Target, a stress-response A/B barrel domain-containing protein from Dikarya: MAPVTRFAAFKYKPGTTNEQKRASLDGLIKLYEDNAHMVDVGPRGGANNSTEGFDKGFDVVFTVVFKSKAHRDEFVPDPAHLAYKESIMSIVEDVIVYDYEEGVFGY

Starting binder, a nanobody (VHH): EVQLVESGGGLVQPGRSLTLSCAASGSRLSEGLSGWYRQAPGKQRELVAAIYGESIGYADSVKGRFTISRDNAKNSIYLQMNSLRPEDTALYYCARLALYFPLYDYWGQGTQVTVSS

In silico complex, binder last:
Amino acid sequence: MAPVTRFAAFKYKPGTTNEQKRASLDGLIKLYEDNAHMVDVGPRGGANNSTEGFDKGFDVVFTVVFKSKAHRDEFVPDPAHLAYKESIMSIVEDVIVYDYEEGVFGY
Amino acid sequence: EVQLVESGGGLVQPGRSLTLSCAASGSRLSEGLSGWYRQAPGKQRELVAAIYGESIGYADSVKGRFTISRDNAKNSIYLQMNSLRPEDTALYYCARLALYFPLYDYWGQGTQVTVSS
């Protein structure tokens, strides 16, 4: 079973407060704590501090390593995950999600 | 264009069963996240059940009573609702979710389930 890494980045809507951002972060941490059986590592992340002009306006990044593809697939329809998605829709303008196996490029 | 059409709702007595159906066109349900939500009058819409590949999630309030399934040949999902209770009364929606892109979620028009003596 090869681990699967999730990279996610959020772009906040204009006017999102620091309290809202903190609540979103706390919710994400709790989501993965409650689903720790699926996860090897994370969530690990931080606010963007890149200075090179290539961040595309995204504000924060999180990574998680799922134990396997099957565990990632179990997480996708999980009620807590879908509730978290609903909870951030009012403050997030855009999201990037990539899922990959370390070292697998296909070339 | 993605279209979702629900059917199978109705009026039933407590303890009885119903099966809801949702036929999709314009998107293959086997290749994504789909499921059932419900909304009771005066309440916010809530998840009932979701399916992604072989993985299924159920809201706590319906576990053990409701079963979601998918028929890939008919491009349809179903909700078998057993042991119905008055609190299951709601408008039930089929959804195709573009998980992290909420503006791209597709919803059916809903089918009413009323559980009453």

The site on the target runs from Asp73 to Val95 and is largely helical. It offers a nonpolar patch around Val76, Pro77, Pro79 and Leu82, another around Ile88, Met89, Val92 and Val95, and charges that include Asp73, Glu74, Lys85 and Glu86. The nanobody meets the first patch with CDR1, CDR2 and its framework, and the second with CDR3. Numbering is sequential along each chain and follows no antibody scheme.

All the structures and outcomes here are computed predictions, with nothing measured at the bench. Each mutant is built on the current lead, the best design so far, and compared with it.

## Mutant 1: I56T and L97D

In the starting binder, Ile56 grazes the target's Pro77, and Leu97 brushes its Leu82 and Lys85. What happens when both turn polar?

Prediction: The mutant ranks better and becomes the current lead. Thr56 stays peripheral, while Asp97 forms a salt bridge with target Lys85, replacing the one from binder Asp105. The pose shifts, bringing binder Leu103 against that lysine and taking binder Tyr100 off target Val97. The new charge pair is the likeliest benefit, though the substitutions are not tested separately.

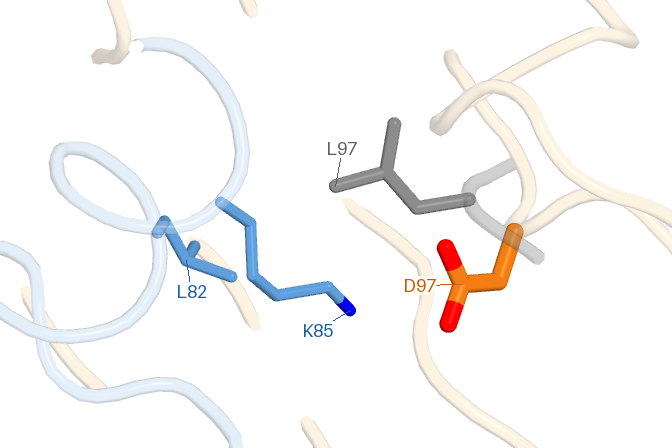
L97D beside target Leu82 and Lys85, with the old side chain gray, the new one orange and the target's residues blue. Throughout, dashed lines are the polar contacts of just the one model drawn; the text counts only contacts that most of the models share.

## Mutant 2: A50L and G57F

Binder Ala50 rests on the target's Pro77, and Gly57 lightly meets its Pro77 and Pro79. How do larger hydrophobic side chains fare here?

Prediction: They rank far worse. No reliable binding arrangement emerges, so there are no new contacts to inspect. CDR2 may lie too close to the rigid prolines to take the bulk.

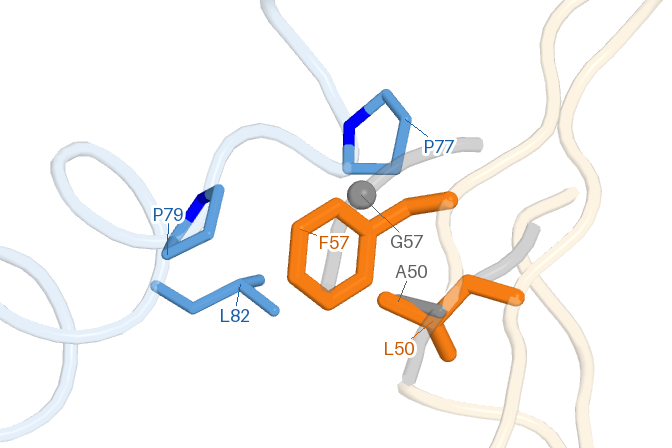
A50L and G57F with target Pro77, Pro79 and Leu82.

## Mutant 3: I51W and F101V

Binder Ile51 only skims target Pro77, whereas binder Phe101 lies against target Met89, Val92 and Val95. What if the first grows and the second shrinks?

Prediction: The pair is predicted to destabilize the complex greatly. Trp51 gains nothing, and Val101 has no lasting contact. Binder Ser55 and Leu103 also lose their packing against target Pro77 and Lys85, respectively. Valine is probably too short to cover the patch that the ring reaches.

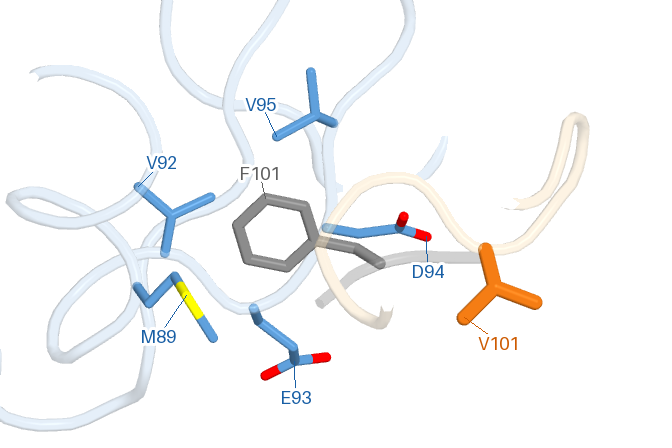
F101V with target Met89 and Val92 through Val95.

## Mutant 4: T56F and G57F

Binder Thr56 and Gly57 sit at the edge of target Pro77, with the glycine also near target Pro79. What do two phenylalanines do?

Prediction: This mutant ranks far worse, and its placement on the target is uncertain. Aromatic rings often stack well on proline, but here they may crowd the surface or disturb a backbone shape that glycine allows.

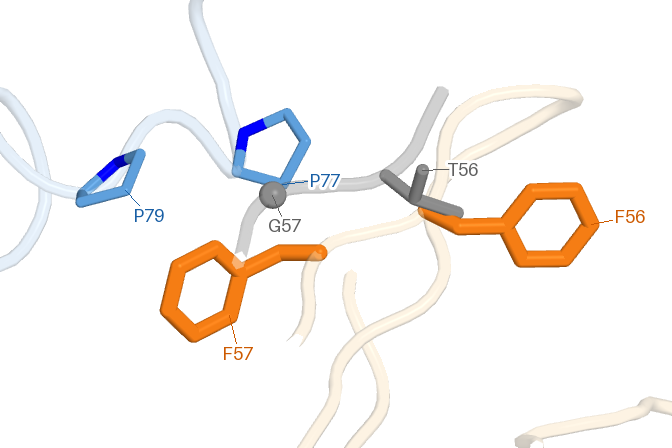
T56F and G57F beside target Pro77 and Pro79.

## Mutant 5: L33A and Y52D

The binder's Leu33 and Tyr52 both cover target Val76 and Pro77, and the tyrosine also reaches target Asp73. What follows from trimming one and charging the other?

Prediction: A far worse ranking follows, with no dependable pose. Both substitutions remove nonpolar surface, and the new aspartate could also be repelled by target Asp73.

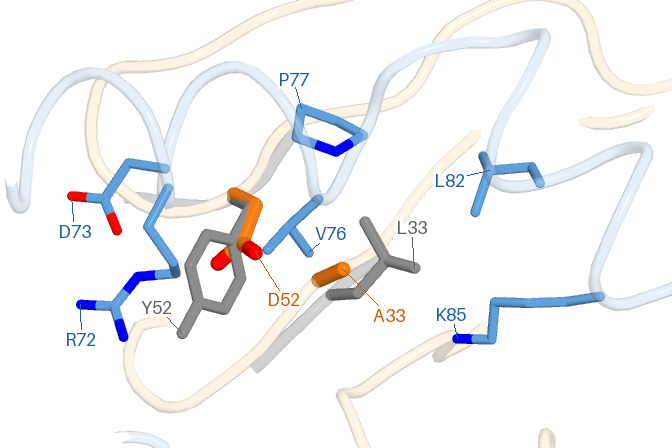
L33A and Y52D laid onto the earlier design's pose, near target Asp73, Val76, Pro77 and Leu82.

## Mutant 6: S55Y and G57Y

Binder Ser55 hydrogen-bonds to the backbone of target Asp73 and leans on target Pro77, which binder Gly57 just reaches. How does tyrosine do at both positions?

Prediction: It ranks far worse, and the nanobody cannot be placed with confidence. Losing the serine's hydrogen bond may contribute, but replacing Gly57 is a recurring suspect.

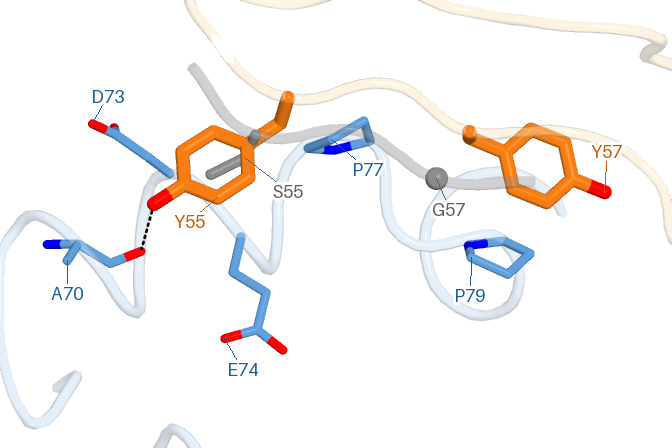
S55Y and G57Y with target Asp73, Glu74, Pro77 and Pro79.

## Mutant 7: L33D and D97T

Binder Leu33 sits against target Val76 and Pro77, while binder Asp97 pairs with target Lys85. What if the negative charge moves from CDR3 to CDR1?

Prediction: The move is predicted to destabilize the complex sharply. Asp33 takes over the salt bridge and still meets target Val76, but loses Pro77, and Thr97 holds no contact. Binder Arg45 gains a salt bridge with target Glu86. The charge pairs apparently cannot repay the cost of putting a carboxylate on a nonpolar patch.

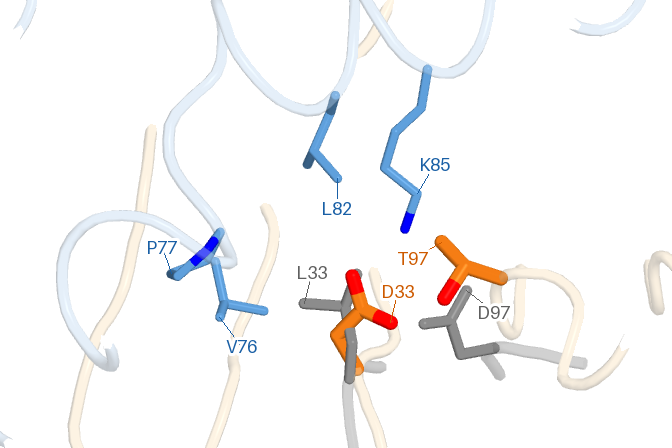
L33D and D97T among target Val76, Pro77, Leu82 and Lys85.

## Mutant 8: Y52V and G57M

Binder Tyr52 spans target Asp73, Val76 and Pro77, and binder Gly57 skirts the target's prolines. Can bulk be shifted from one position to the other?

Prediction: The result ranks far worse and yields no trustworthy pose. Both new residues are hydrophobic, which suggests that this patch needs a particular shape as well as nonpolar chemistry.

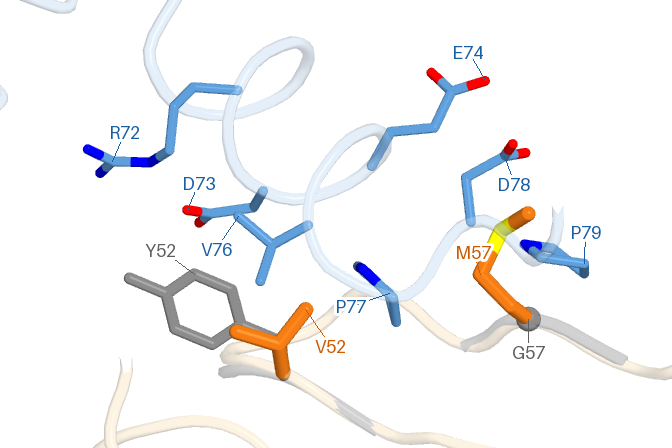
Y52V and G57M laid onto the earlier design's pose, by target Asp73, Val76, Pro77 and Pro79.

## Mutant 9: G57W and F101R

Binder Gly57 borders target Pro77 and Pro79, and binder Phe101 covers target Met89, Val92 and Val95. What do tryptophan and arginine bring?

Prediction: They are predicted to destabilize the complex severely, leaving its geometry unresolved. Tryptophan plausibly crowds CDR2, while arginine would bring a charge to hydrophobic partners.

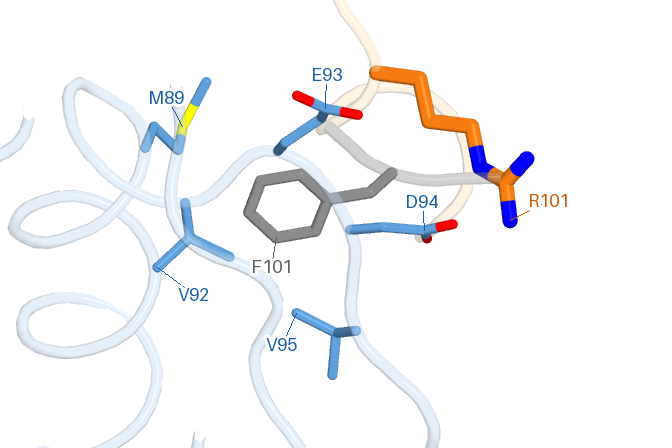
F101R laid onto the earlier design's pose, with target Met89 and Val92 through Val95.

## Mutant 10: Y58V and A59Y

The binder's Tyr58 and Ala59 make only glancing contact with target Pro79. Does it matter which position carries the ring?

Prediction: The mutant ranks worse. Both new residues remain marginal. Elsewhere, binder Phe101 picks up target Ile88 and binder Leu103 leaves target Lys85. These contacts do not clearly explain the drop.

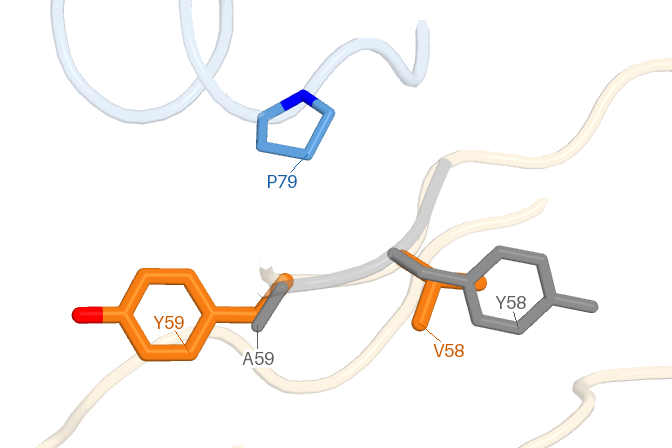
Y58V and A59Y near target Pro79.

## Mutant 11: S55D and F101L

Binder Ser55 bonds to the backbone of target Asp73, and binder Phe101 contacts target Met89, Val92 and Val95. How do an acid and a smaller hydrophobe compare?

Prediction: They rank far worse. Asp55 touches target Asp73, Glu74 and Pro77, but loses the hydrogen bond and brings like charges together. Leu101 keeps only target Val92. Repulsion and thinner packing may both count.

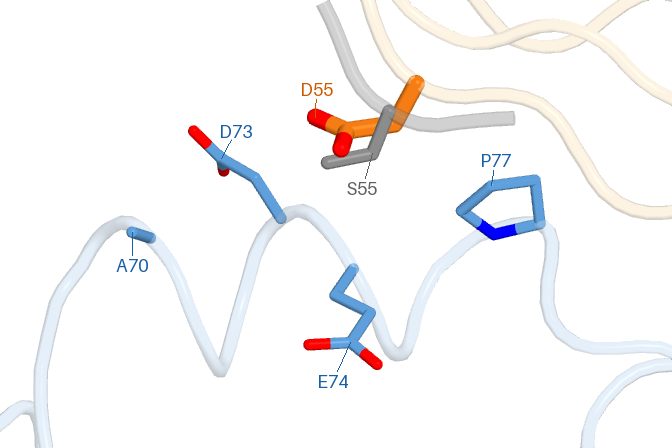
S55D beside target Ala70, Asp73, Glu74 and Pro77.

## Mutant 12: S34T and D105Y

In the current lead, neither Ser34 nor Asp105 touches the target consistently. What comes of changing them?

Prediction: The pair is predicted to stabilize the complex, and both substitutions join the current lead. Thr34 remains off the interface, but Tyr105 lies along target Lys85, Glu86 and Met89 and hydrogen-bonds to the glutamate. Binder Tyr37 now bonds to that glutamate too, and binder Leu103 moves from target Lys85 to Ile88. Tyrosine probably suits this mixed surface because its ring covers nonpolar atoms while its hydroxyl can meet a carboxylate.

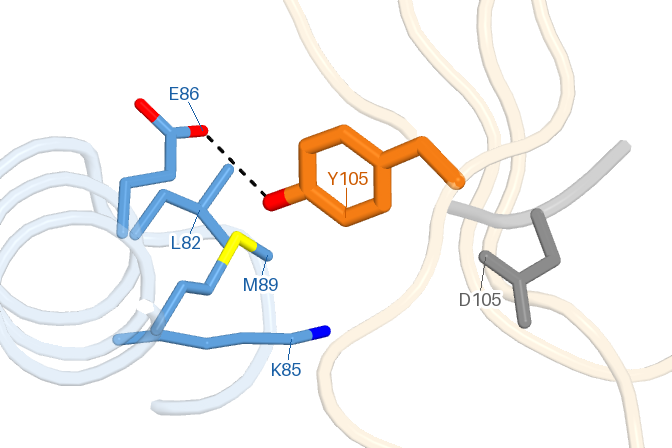
D105Y with target Leu82, Lys85, Glu86 and Met89.

## Mutant 13: S55Y and Y105D

Binder Ser55 holds the backbone of target Asp73, and binder Tyr105 engages target Lys85, Glu86 and Met89. What if position 55 takes a tyrosine and 105 reverts?

Prediction: This ranks worse. Tyr55 rests against target Asp73, Glu74 and Pro77 without the hydrogen bond, and Asp105 disengages. Target Glu86 loses binder Tyr37 but gains a salt bridge from binder Arg45, while binder Leu103 leaves target Ile88. The losses support a role for Tyr105, though Ser55 may matter too.

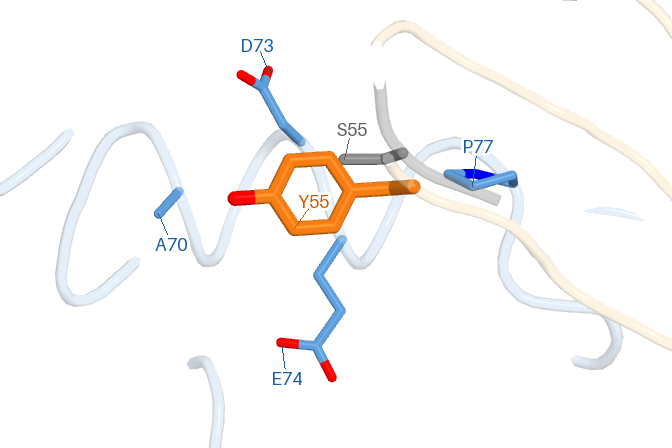
S55Y with target Ala70, Asp73, Glu74 and Pro77.

## Mutant 14: S55D and T56S

Next to binder Ser55 and its bond to target Asp73, binder Thr56 hardly reaches target Pro77. How does aspartate fare alongside a conservative change?

Prediction: A large destabilization is predicted. Ser56 behaves much like threonine. Asp55 again lacks the hydrogen bond and sits close to target Asp73, which also loses contact with binder Tyr52. With so mild a partner substitution, the aspartate is the likely cause.

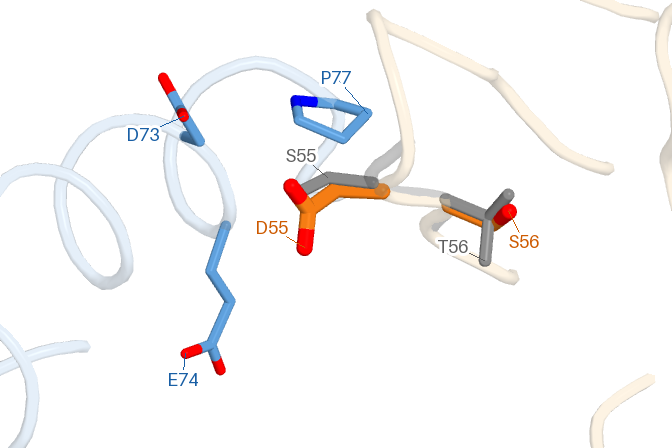
S55D and T56S near target Asp73, Glu74 and Pro77.

## Mutant 15: T34S and D97L

Binder Thr34 has no regular partner on the target, while binder Asp97 pairs with target Lys85. What happens when both return to their starting residues?

Prediction: The reversion ranks far worse. Leu97 merely brushes the lysine, binder Tyr52 loses target Asp73, and binder Leu103 loses target Ile88 and Val92. Together with mutant 1, this suggests that the salt bridge helps seat CDR3, although an indirect effect of position 34 remains possible.

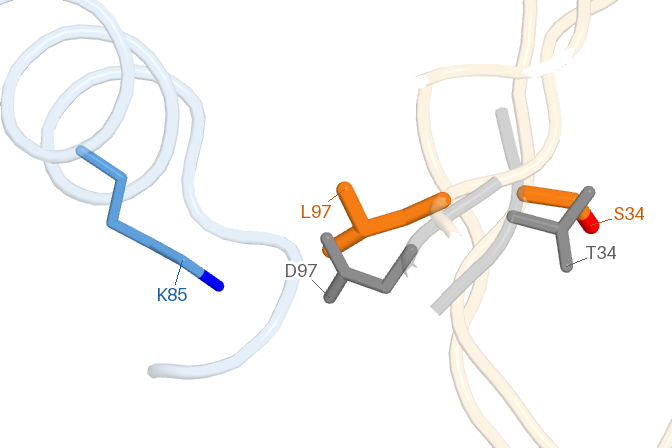
T34S and D97L with target Lys85.

## Mutant 16: I51P and Y104A

Binder Ile51 and Tyr104 only graze target Pro77 and Met89, respectively. How freely can such peripheral residues change?

Prediction: This pair ranks far worse, with no convincing pose. The old contacts are too slight to explain it. Proline may distort the strand leading into CDR2, or the tyrosine may support the shape of CDR3.

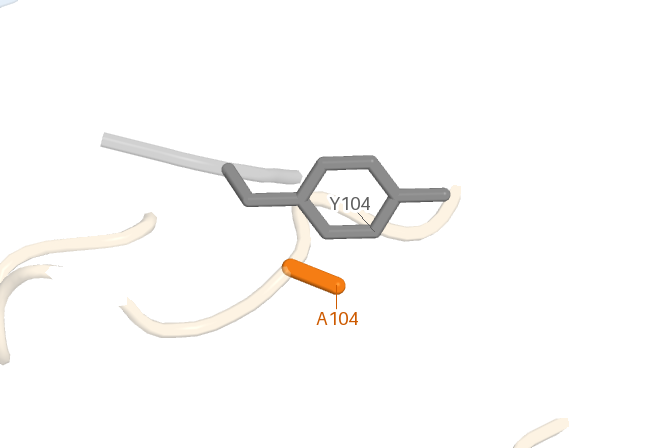
Y104A laid onto the earlier design's pose, with no target residue close enough to draw.

## Mutant 17: L99P and Y100N

Neither Leu99 nor Tyr100 keeps a steady hold on the target in the current lead. What do proline and asparagine do to this stretch of CDR3?

Prediction: The mutant ranks better and becomes the current lead. Neither new residue makes a lasting contact, so the gain has no direct explanation at the interface. Proline may restrain the loop, and asparagine often fits well in turns.

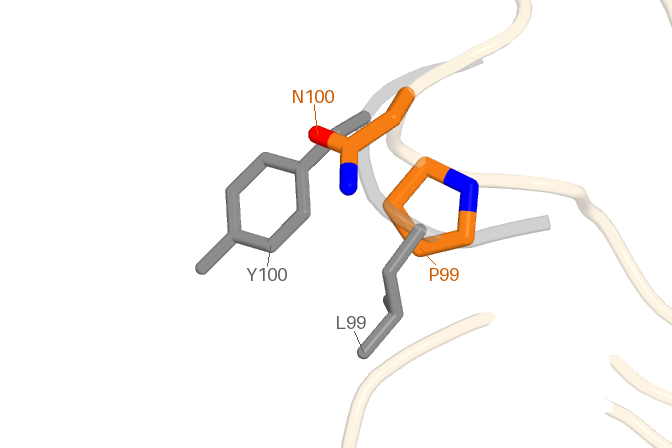
L99P and Y100N, with no target residue close enough to draw.

## What this target wants

The best design is mutant 17, which carries S34T, I56T, L97D, L99P, Y100N and D105Y. It ranks far better than the start, and its interface is predicted with confidence.

Final sequence: EVQLVESGGGLVQPGRSLTLSCAASGSRLSEGLTGWYRQAPGKQRELVAAIYGESTGYADSVKGRFTISRDNAKNSIYLQMNSLRPEDTALYYCARDAPNFPLYYYWGQGTQVTVSS

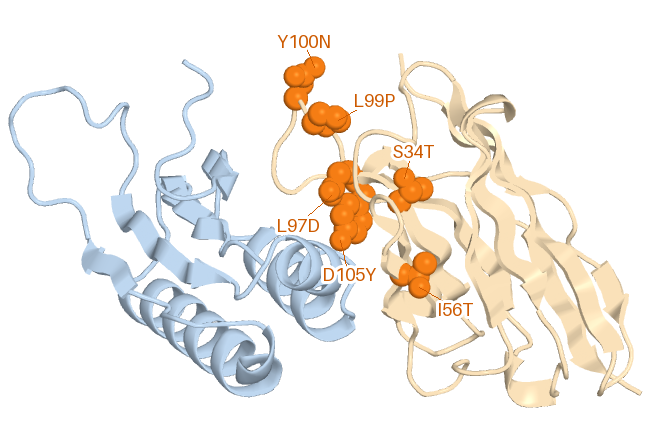
The whole final complex, with the target pale blue, the binder pale orange and side chains that differ from the start as orange spheres.

The predictions favor close nonpolar cover for the target's Val76, Pro77, Pro79 and Leu82, supplied by binder Leu33, Leu47, Ala50 and Tyr52. Beside them, a small, neutral Ser55 hydrogen-bonds to the backbone of target Asp73.

In the middle of the site, they favor an acid at binder position 97 facing target Lys85, and tyrosines at binder positions 37 and 105 bonding to target Glu86. Binder Pro102, Leu103 and Tyr105 cover the hydrophobic patch from target Ile88 to Val95. Binder Phe101 also seems worth keeping, although it is not among the final design's main contacts.

The predictions disfavor an acid at binder position 55 or 33, smaller side chains at 33, 52 or 101, and bulk in place of Gly57, where every replacement comes with an uncertain pose. Since the substitutions all come in pairs, these are inferences, firmest where the same pattern recurs with different partners.